Side-chain choices in a minibinder against a peptidase M15C domain

How can a small helical protein complement a surface that mixes aromatic rings, exposed backbone and positive charge? That was the problem posed by this site on a peptidase M15C domain-containing protein from Pseudomonadota. Nonpolar groups gain from burial, whereas polar groups need new partners when they give up water.

The target sequence: MDRFPETRGPQWPRQAEVPAFFGTHCSVPLKRLELPFRMKIAWDLDKEITGFMIHEKAHDSAARVFGKVWKHYGRAGIQEIGVDLFGGCYSCRKMKGGTGWSMHSWAIAIDFDPARNQLKWGRQKARLAKPDAAKFWEFWEEEGWLSLGRARDYDWMHVQAARL

The starting 85-residue minibinder: MLTPEETRNTPVFKKLIKLAQEAHVKEQVGTSPEEVEEKIREELSKLSKEEKKAVDNALDKMLEDGTFDFPRPPLIFIAMLLEEQ

Modelled complex:
Amino acid sequence: MDRFPETRGPQWPRQAEVPAFFGTHCSVPLKRLELPFRMKIAWDLDKEITGFMIHEKAHDSAARVFGKVWKHYGRAGIQEIGVDLFGGCYSCRKMKGGTGWSMHSWAIAIDFDPARNQLKWGRQKARLAKPDAAKFWEFWEEEGWLSLGRARDYDWMHVQAARL
Amino acid sequence: MLTPEETRNTPVFKKLIKLAQEAHVKEQVGTSPEEVEEKIREELSKLSKEEKKAVDNALDKMLEDGTFDFPRPPLIFIAMLLEEQ
């Protein structure tokens, strides 16, 4: 059974190939992505951002997706599905007690609305698993990004420019 | 020693989370989190060995359960700085 939707866009590396393609974790070239709509910091709703730091190689792809999201959903739509709530992109963090590095440490992963898409929630609970968010995920997948929620049914907040 | 549940409700734990969340914001917009990181180190340095262990246990429990409404990096960051102690 094919559990992973076919992508139509740039072919991002497999996770094991990420260092060869994107460079050394925590030491990657960053570029500010200017957002077409203001986002709120998901854990501090009094703070807004107009952009965030992302890997230079992923910048244009993500910018195109945010543009399509804005055009399709508008302000009311992005607020309804919660994709104006920013969960983070760049984070140079090694897993506690482990040796693996998060895709966020290359600044190629983006989190949305952690409160309604908590880490271990599956499609029965995650807000971004609902049908009205299907286009949001399709826009990312058209650019070759992977939705962990759609691929594995957990961490529905997370999209990345890397294949499993 | 306090349980993970009791620890999560202490003022010091809530302060650590808030500081780690502030550091995470700074990383997102391209500014240095260093001043906030130093505040976290200072708060951790005031804790007894038993209190540090309680904080570590609470972080472990939160990461294991996944029952928090913010992204993981703030929890991991506190854990990293705690290991420096």

All structures and mutational effects were computed, and none was measured in an experiment. Each variant was built on and compared with the template, meaning the best design up to that point. Mutations always refer to the binder.

1. R72G+F77V scored about level with the template, which was kept. Both positions lay in helix 5. Glycine gave up the arginine's contact with target Leu119, while valine still rested against target Arg93, as phenylalanine had. Binder Ile76 also reached target Lys96. Neither large side chain seemed essential in this setting.

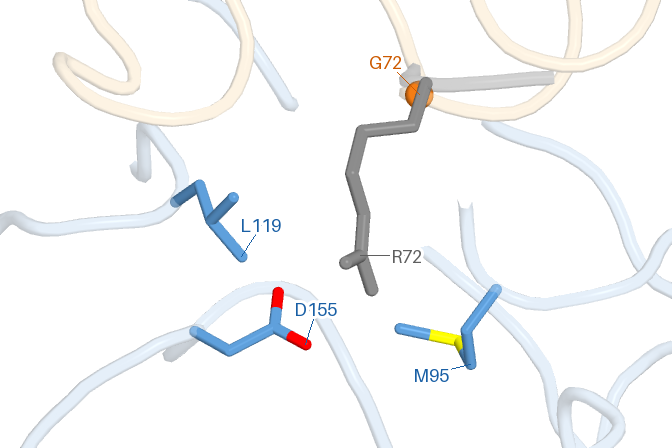
R72G near target Met95, Leu119 and Asp155, with the old side chain gray, the new one orange and target residues blue. These views use one predicted model apiece and draw its polar contacts as dashes; some don't hold up in repeat predictions, and the text doesn't count them.

2. H24D+F77W was expected to reduce affinity greatly. In the template, binder His24 in helix 2 lay against target Trp43, and binder Phe77 against target Arg93. The variant could not be placed reliably on the target, so there were no new contacts to explain the result or separate the two mutations.

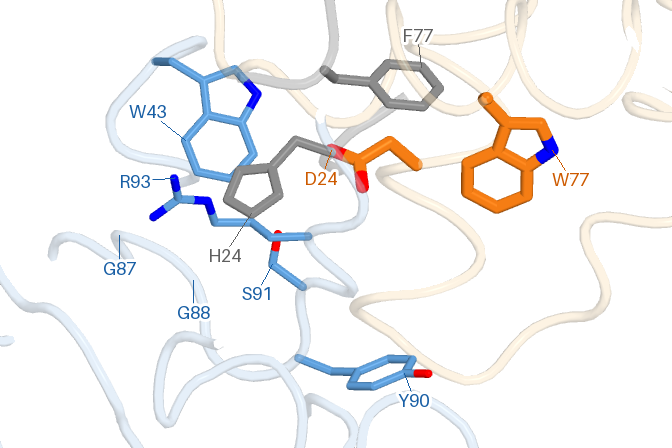
H24D+F77W with target Trp43, Tyr90, Ser91 and Arg93.

3. E27L+D69G scored below the template. Leucine in helix 2 traded a salt bridge with target Arg93 for contact with target Tyr90. In the loop before helix 5, glycine lost the aspartate's backbone hydrogen bond to target Ala115 and only grazed that residue. Either the missing charge pair or a looser loop could have been responsible.

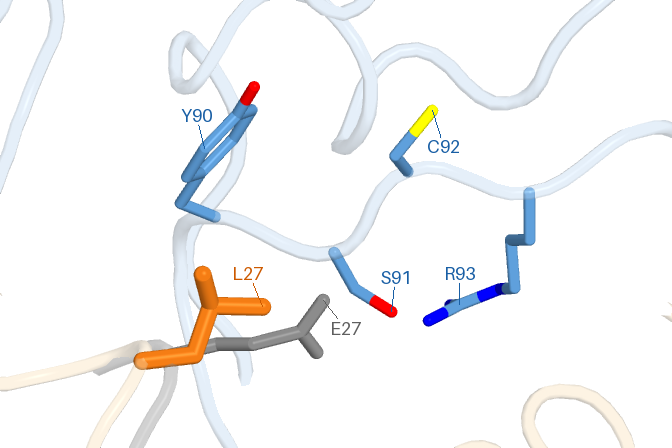
E27L beside target Tyr90, Ser91, Cys92 and Arg93.

4. Q28H+D60P+F68I fell far below the template. Histidine in helix 2 preserved the glutamine's hydrogen bonds to the backbone of target Met53, Cys89 and Tyr90. Proline, however, removed a salt bridge to target Lys96 and may have distorted helix 4, since it lacks an amide hydrogen. In the loop, isoleucine lost a glancing contact with target Gln118.

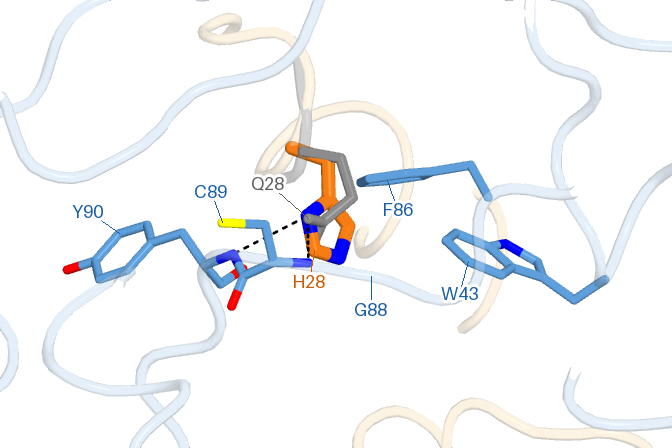
Q28H among target Trp43, Phe86, Gly88, Cys89 and Tyr90.

5. For Q28M+A79L, a large reduction in affinity was predicted. Methionine still lay against target Phe86 and Gly88, but could not reproduce the glutamine's side-chain hydrogen bonds to target Cys89 and Tyr90, perhaps leaving their backbone unsatisfied. Leucine in helix 5 touched target Lys96 as alanine had, although binder Asp56 lost its salt bridge to that lysine.

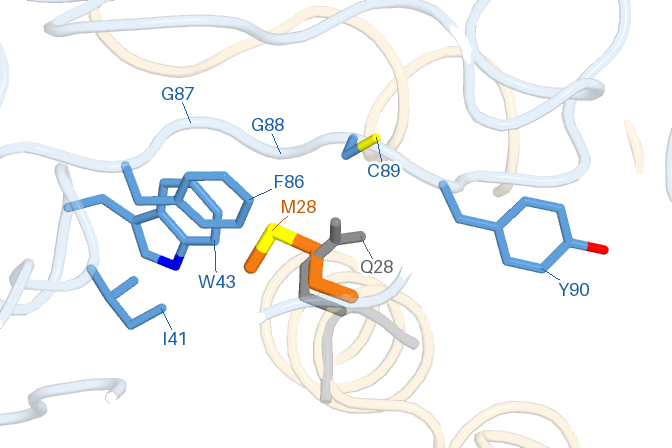
Q28M with target Trp43, Phe86, Gly88, Cys89 and Tyr90.

6. Q28S+D69P scored far above the template and replaced it. Serine hydrogen-bonded to the same target backbone positions as glutamine with less bulk, and neighboring binder Glu27 gained contacts with target Tyr90, Ser91 and Cys92, suggesting a closer fit. Proline stayed against target Ala115, giving up a backbone hydrogen bond but possibly stiffening the loop. The two contributions were not separated.

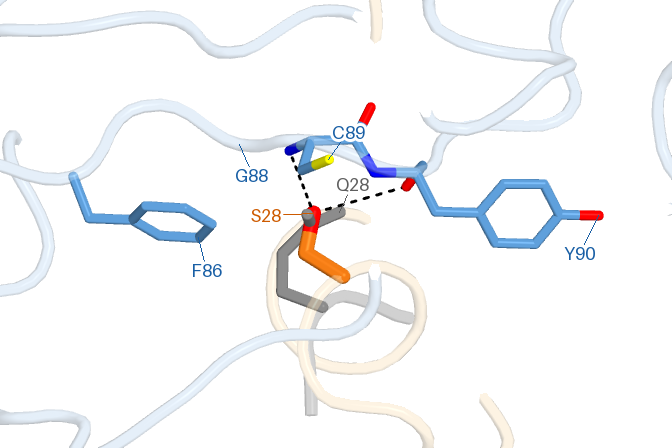
Q28S beside target Phe86, Gly88, Cys89 and Tyr90.

7. D56E+P69G was expected to reduce affinity. Glutamate in helix 4 kept the aspartate's charge but lost its salt bridge to target Lys96, a reminder that charge pairs depend on geometry. Glycine exchanged the proline's packing against target Ala115 for a backbone hydrogen bond, probably at some cost in loop rigidity.

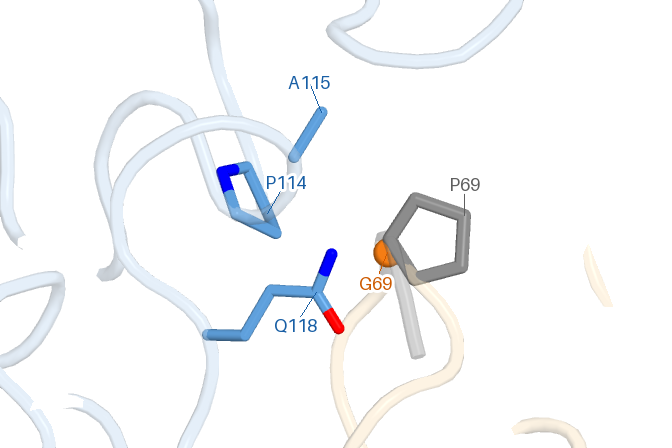
P69G near target Pro114, Ala115 and Gln118.

8. With S28I+L63D, the variant scored below the template. Isoleucine found nonpolar partners in target Ile41, Trp43 and Phe86, but all of the serine's hydrogen bonds disappeared. Aspartate in helix 4 abandoned the leucine's contact with target Lys96 and formed no salt bridge in return. The added hydrophobic packing apparently could not cover these losses.

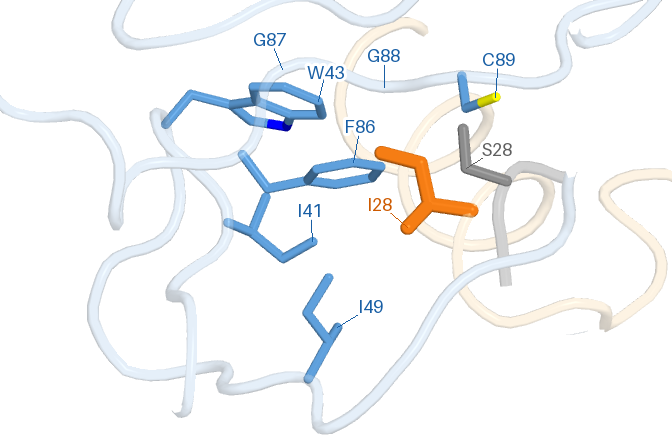
S28I among target Ile41, Trp43, Phe86 and Cys89.

9. Q21K+S28Q+F68R was expected to reduce affinity sharply. Lysine in helix 2 remained against target Trp43 and added a backbone hydrogen bond, while arginine preserved the loop's bond to target Gln118. Glutamine kept the serine's hydrogen bonds, but binder His24 and Glu27 lost theirs to target Gly87 and Cys92, respectively. The longer side chain at position 28 may have displaced its neighbors.

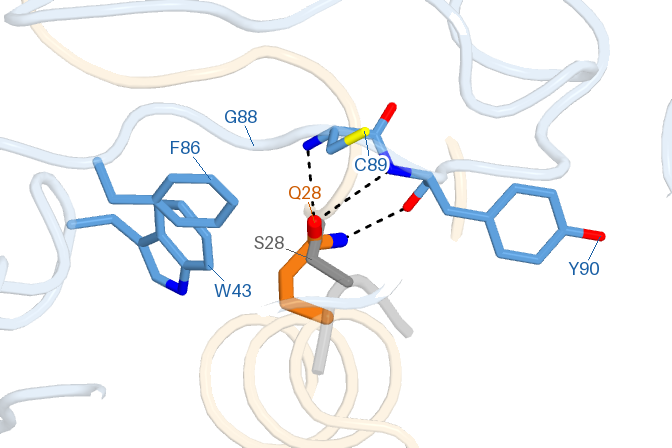
S28Q with target Trp43, Phe86, Gly88, Cys89 and Tyr90.

10. V29L+T31E+F77L was expected to enhance affinity, and all three mutations entered the template. Where valine had only brushed the surface, binder Leu29 in helix 2 reached target Ile49 and Phe52. Loop position 31 made no lasting contact in either form, and binder Leu77 stayed against target Arg93. Binder Phe68 also gained contact with target Leu119. Better hydrophobic coverage at position 29 was a plausible cause, though it was not tested alone.

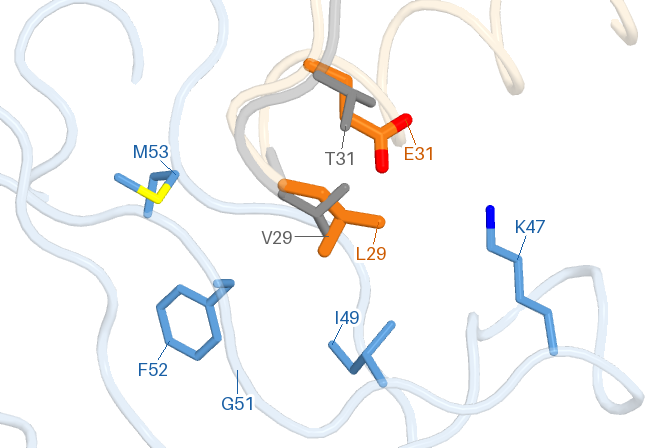
V29L+T31E with target Lys47, Ile49, Phe52 and Met53.

11. Q21W+S28F+P69Y scored far below the template. Tryptophan and tyrosine retained the contacts with target Trp43 and Ala115, respectively. Phenylalanine touched more of the target than serine had, but lost the hydrogen bonds to target Cys89 and Tyr90. Binder His24 and Val25 both came away from target Trp43, as though the added rings had pushed helix 2 out of position.

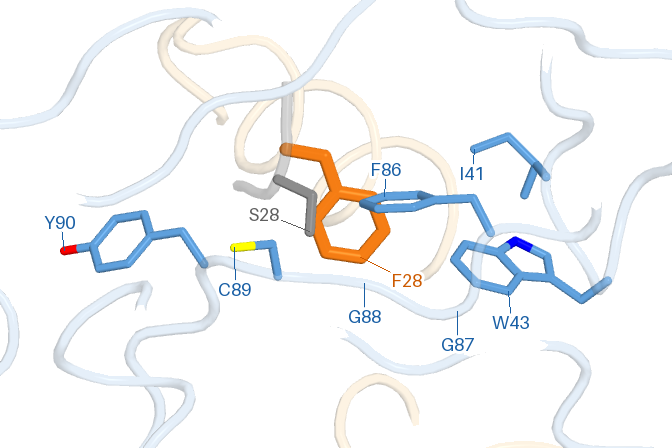
S28F among target Trp43, Phe86, Gly88, Cys89 and Tyr90.

12. E27N+P73S left predicted affinity essentially unchanged, and the template stood. Asparagine surrendered the glutamate's salt bridge to target Arg93 and its hydrogen bonds to target Ser91 and Cys92. In helix 5, serine hydrogen-bonded to target Ser91, where proline had packed, but lost a backbone bond to target Arg93. Either the serine compensated, or binder Glu27 mattered less than its contacts suggested.

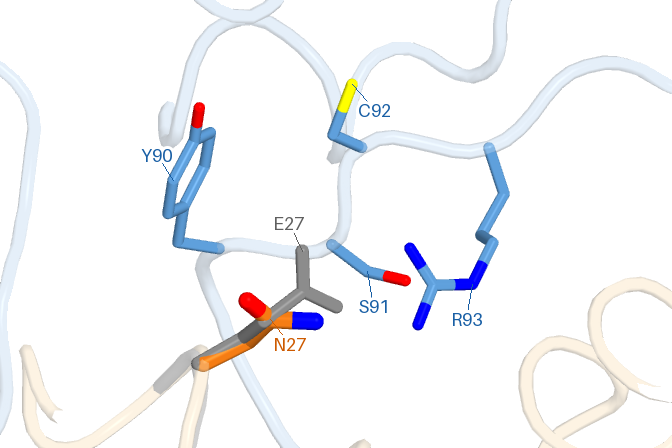
E27N beside target Tyr90, Ser91, Cys92 and Arg93.

13. A steep loss of affinity was predicted for H24Y+G30L+F70I. Tyrosine stayed on target Trp43 but swapped the histidine's hydrogen bond with target Gly87 for one with target His104. In the loops, leucine settled against target Met53, which glycine had only skimmed, and position 70 remained marginal. The contacts did not readily explain so large a drop.

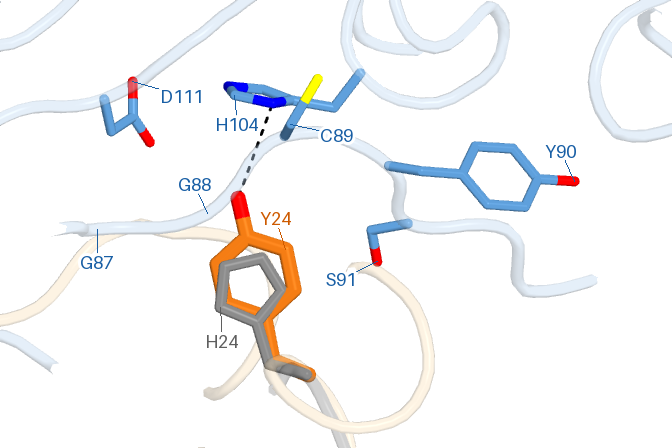
H24Y with target Gly87, Gly88, Ser91 and His104.

14. E27N+L29F scored far below the template. Asparagine again shed the glutamate's polar contacts. Phenylalanine met target Ile49 and Phe52 as leucine had, but binder Ser28 lost its hydrogen bonds to target Cys89 and Tyr90. Because E27N had been tolerated in variant 12, the bulky ring was the likelier cause, unless P73S had masked a cost there.

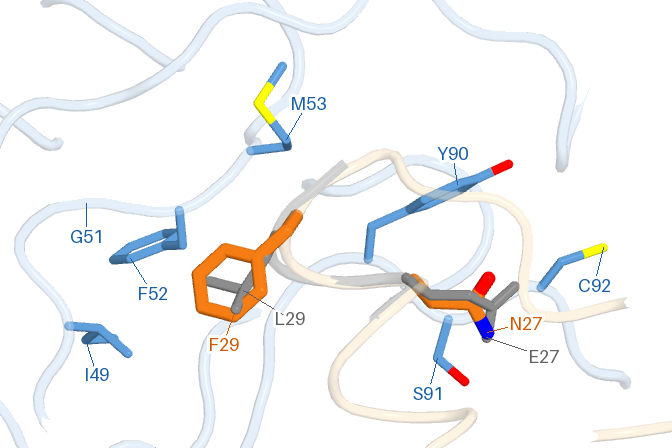
E27N+L29F with target Ile49, Phe52, Tyr90, Ser91 and Cys92.

15. G66Y+T67N+M80R was expected to reduce affinity. Binder Gly66 had formed backbone hydrogen bonds with target Leu119 and Lys120, and tyrosine replaced these with packing alone. Glycine may have allowed a loop shape that tyrosine could not easily adopt. Asparagine, like threonine, hardly engaged target Gln118, and arginine in helix 5 lost the methionine's faint contact with target Lys94.

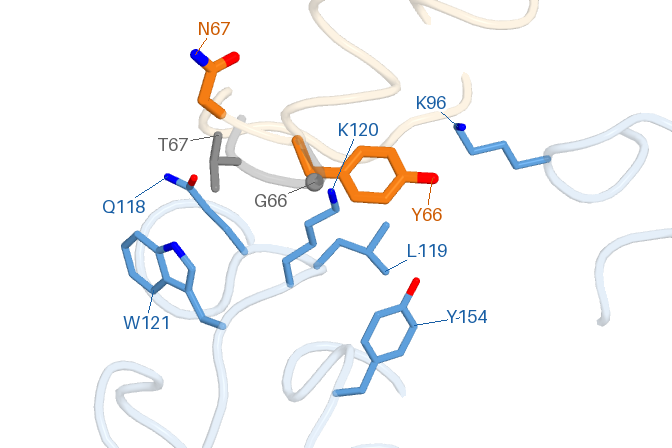
G66Y+T67N near target Gln118, Leu119, Lys120 and Trp121.

16. The loop pair F70I+P71F came in far below the template. Isoleucine lost light contacts with target Trp43 and Pro114. Binder Phe71 touched target Trp43, Gly87 and Pro114 just as proline had, yet binder Ser28 lost its bond to target Cys89 and binder Leu29 left target Phe52. The larger ring may have disturbed the seating of helix 2.

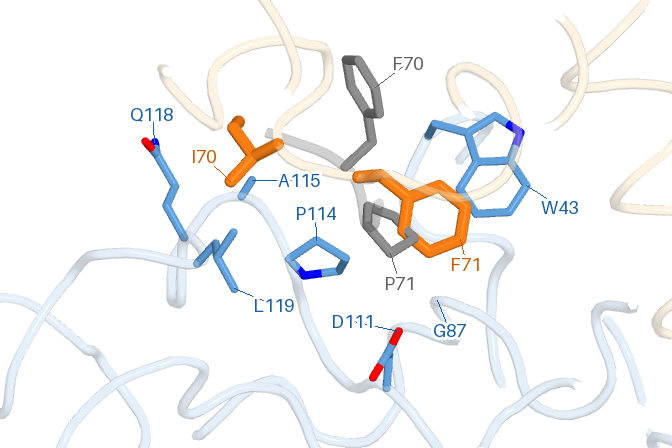
F70I+P71F with target Trp43, Gly87 and Pro114.

17. P73E+I76D scored above the template and was carried forward. Glutamate kept the proline's contacts with target Ser91 and Arg93, reached target His104 and hydrogen-bonded to target Ser102, despite lying near the like charge of target Asp111. Aspartate retained the isoleucine's contact with target Arg93, adding target Lys94, Met95 and a hydrogen bond to the backbone of target Lys96. Both acids plausibly suited this basic loop and the hydrogen-bond donors around it.

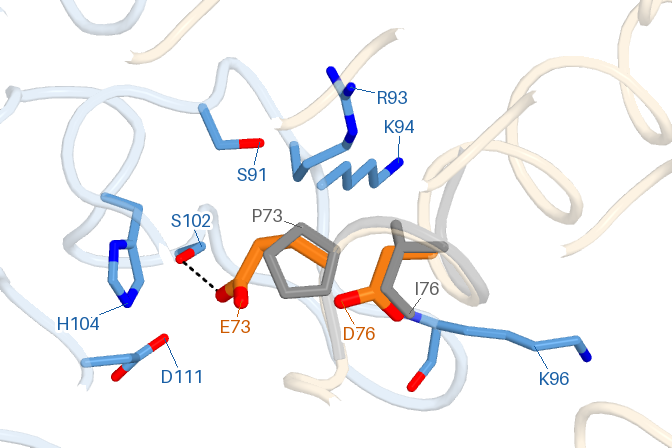
P73E+I76D among target Arg93, Lys96, Ser102, His104 and Asp111.

18. R72N+E73W was expected to reduce affinity and was not adopted. In this template, binder Arg72 lay against target Met95 and hydrogen-bonded to the backbone of target Lys96; the shorter asparagine did neither. Tryptophan covered target Ser91, Ser102 and His104 without the glutamate's hydrogen bonds. Removing the charge near target Asp111 apparently did not repay those losses.

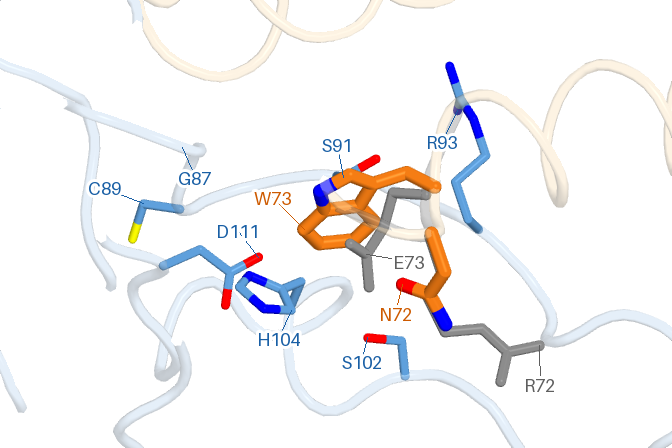
R72N+E73W with target Ser91, Arg93, Ser102, His104 and Asp111.

The best design overall was variant 17, which carried Q28S+V29L+T31E+D69P+P73E+I76D+F77L. It scored far above the starting design, and its interface was predicted with confidence.

Its sequence: MLTPEETRNTPVFKKLIKLAQEAHVKESLGESPEEVEEKIREELSKLSKEEKKAVDNALDKMLEDGTFPFPREPLDLIAMLLEEQ

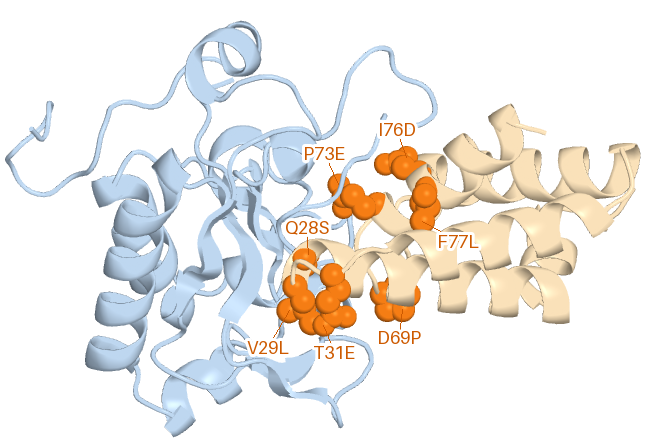
The final complex, with the target pale blue, the binder pale orange and side chains that differ from the start shown as orange spheres.

What, then, did this target want from a binder? In helix 2, the predictions favored a close fit: a small hydrogen-bonding serine at position 28 against the backbone of target Cys89 and Tyr90, and leucine at 29 on target Ile49 and Phe52. Binder Gln21, His24 and Val25 gathered around target Trp43, while binder Glu27 paired with target Arg93 but appeared replaceable in one setting.

Further along the binder, the favored design held target Lys96 with Asp56, Asp60 and Leu63 of helix 4, and used glycine at 66 and prolines at 69 and 71 in the following loop. Helix 5 did best with acids at 73 and 76, while an aliphatic residue sufficed at 77. Because mutations always came in groups, these individual preferences remained inferences. The predictions argued against large side chains at 28, against new aromatic rings at 24, 29, 66, 71 or 73, and more generally against trading hydrogen bonds to the target's backbone for extra bulk.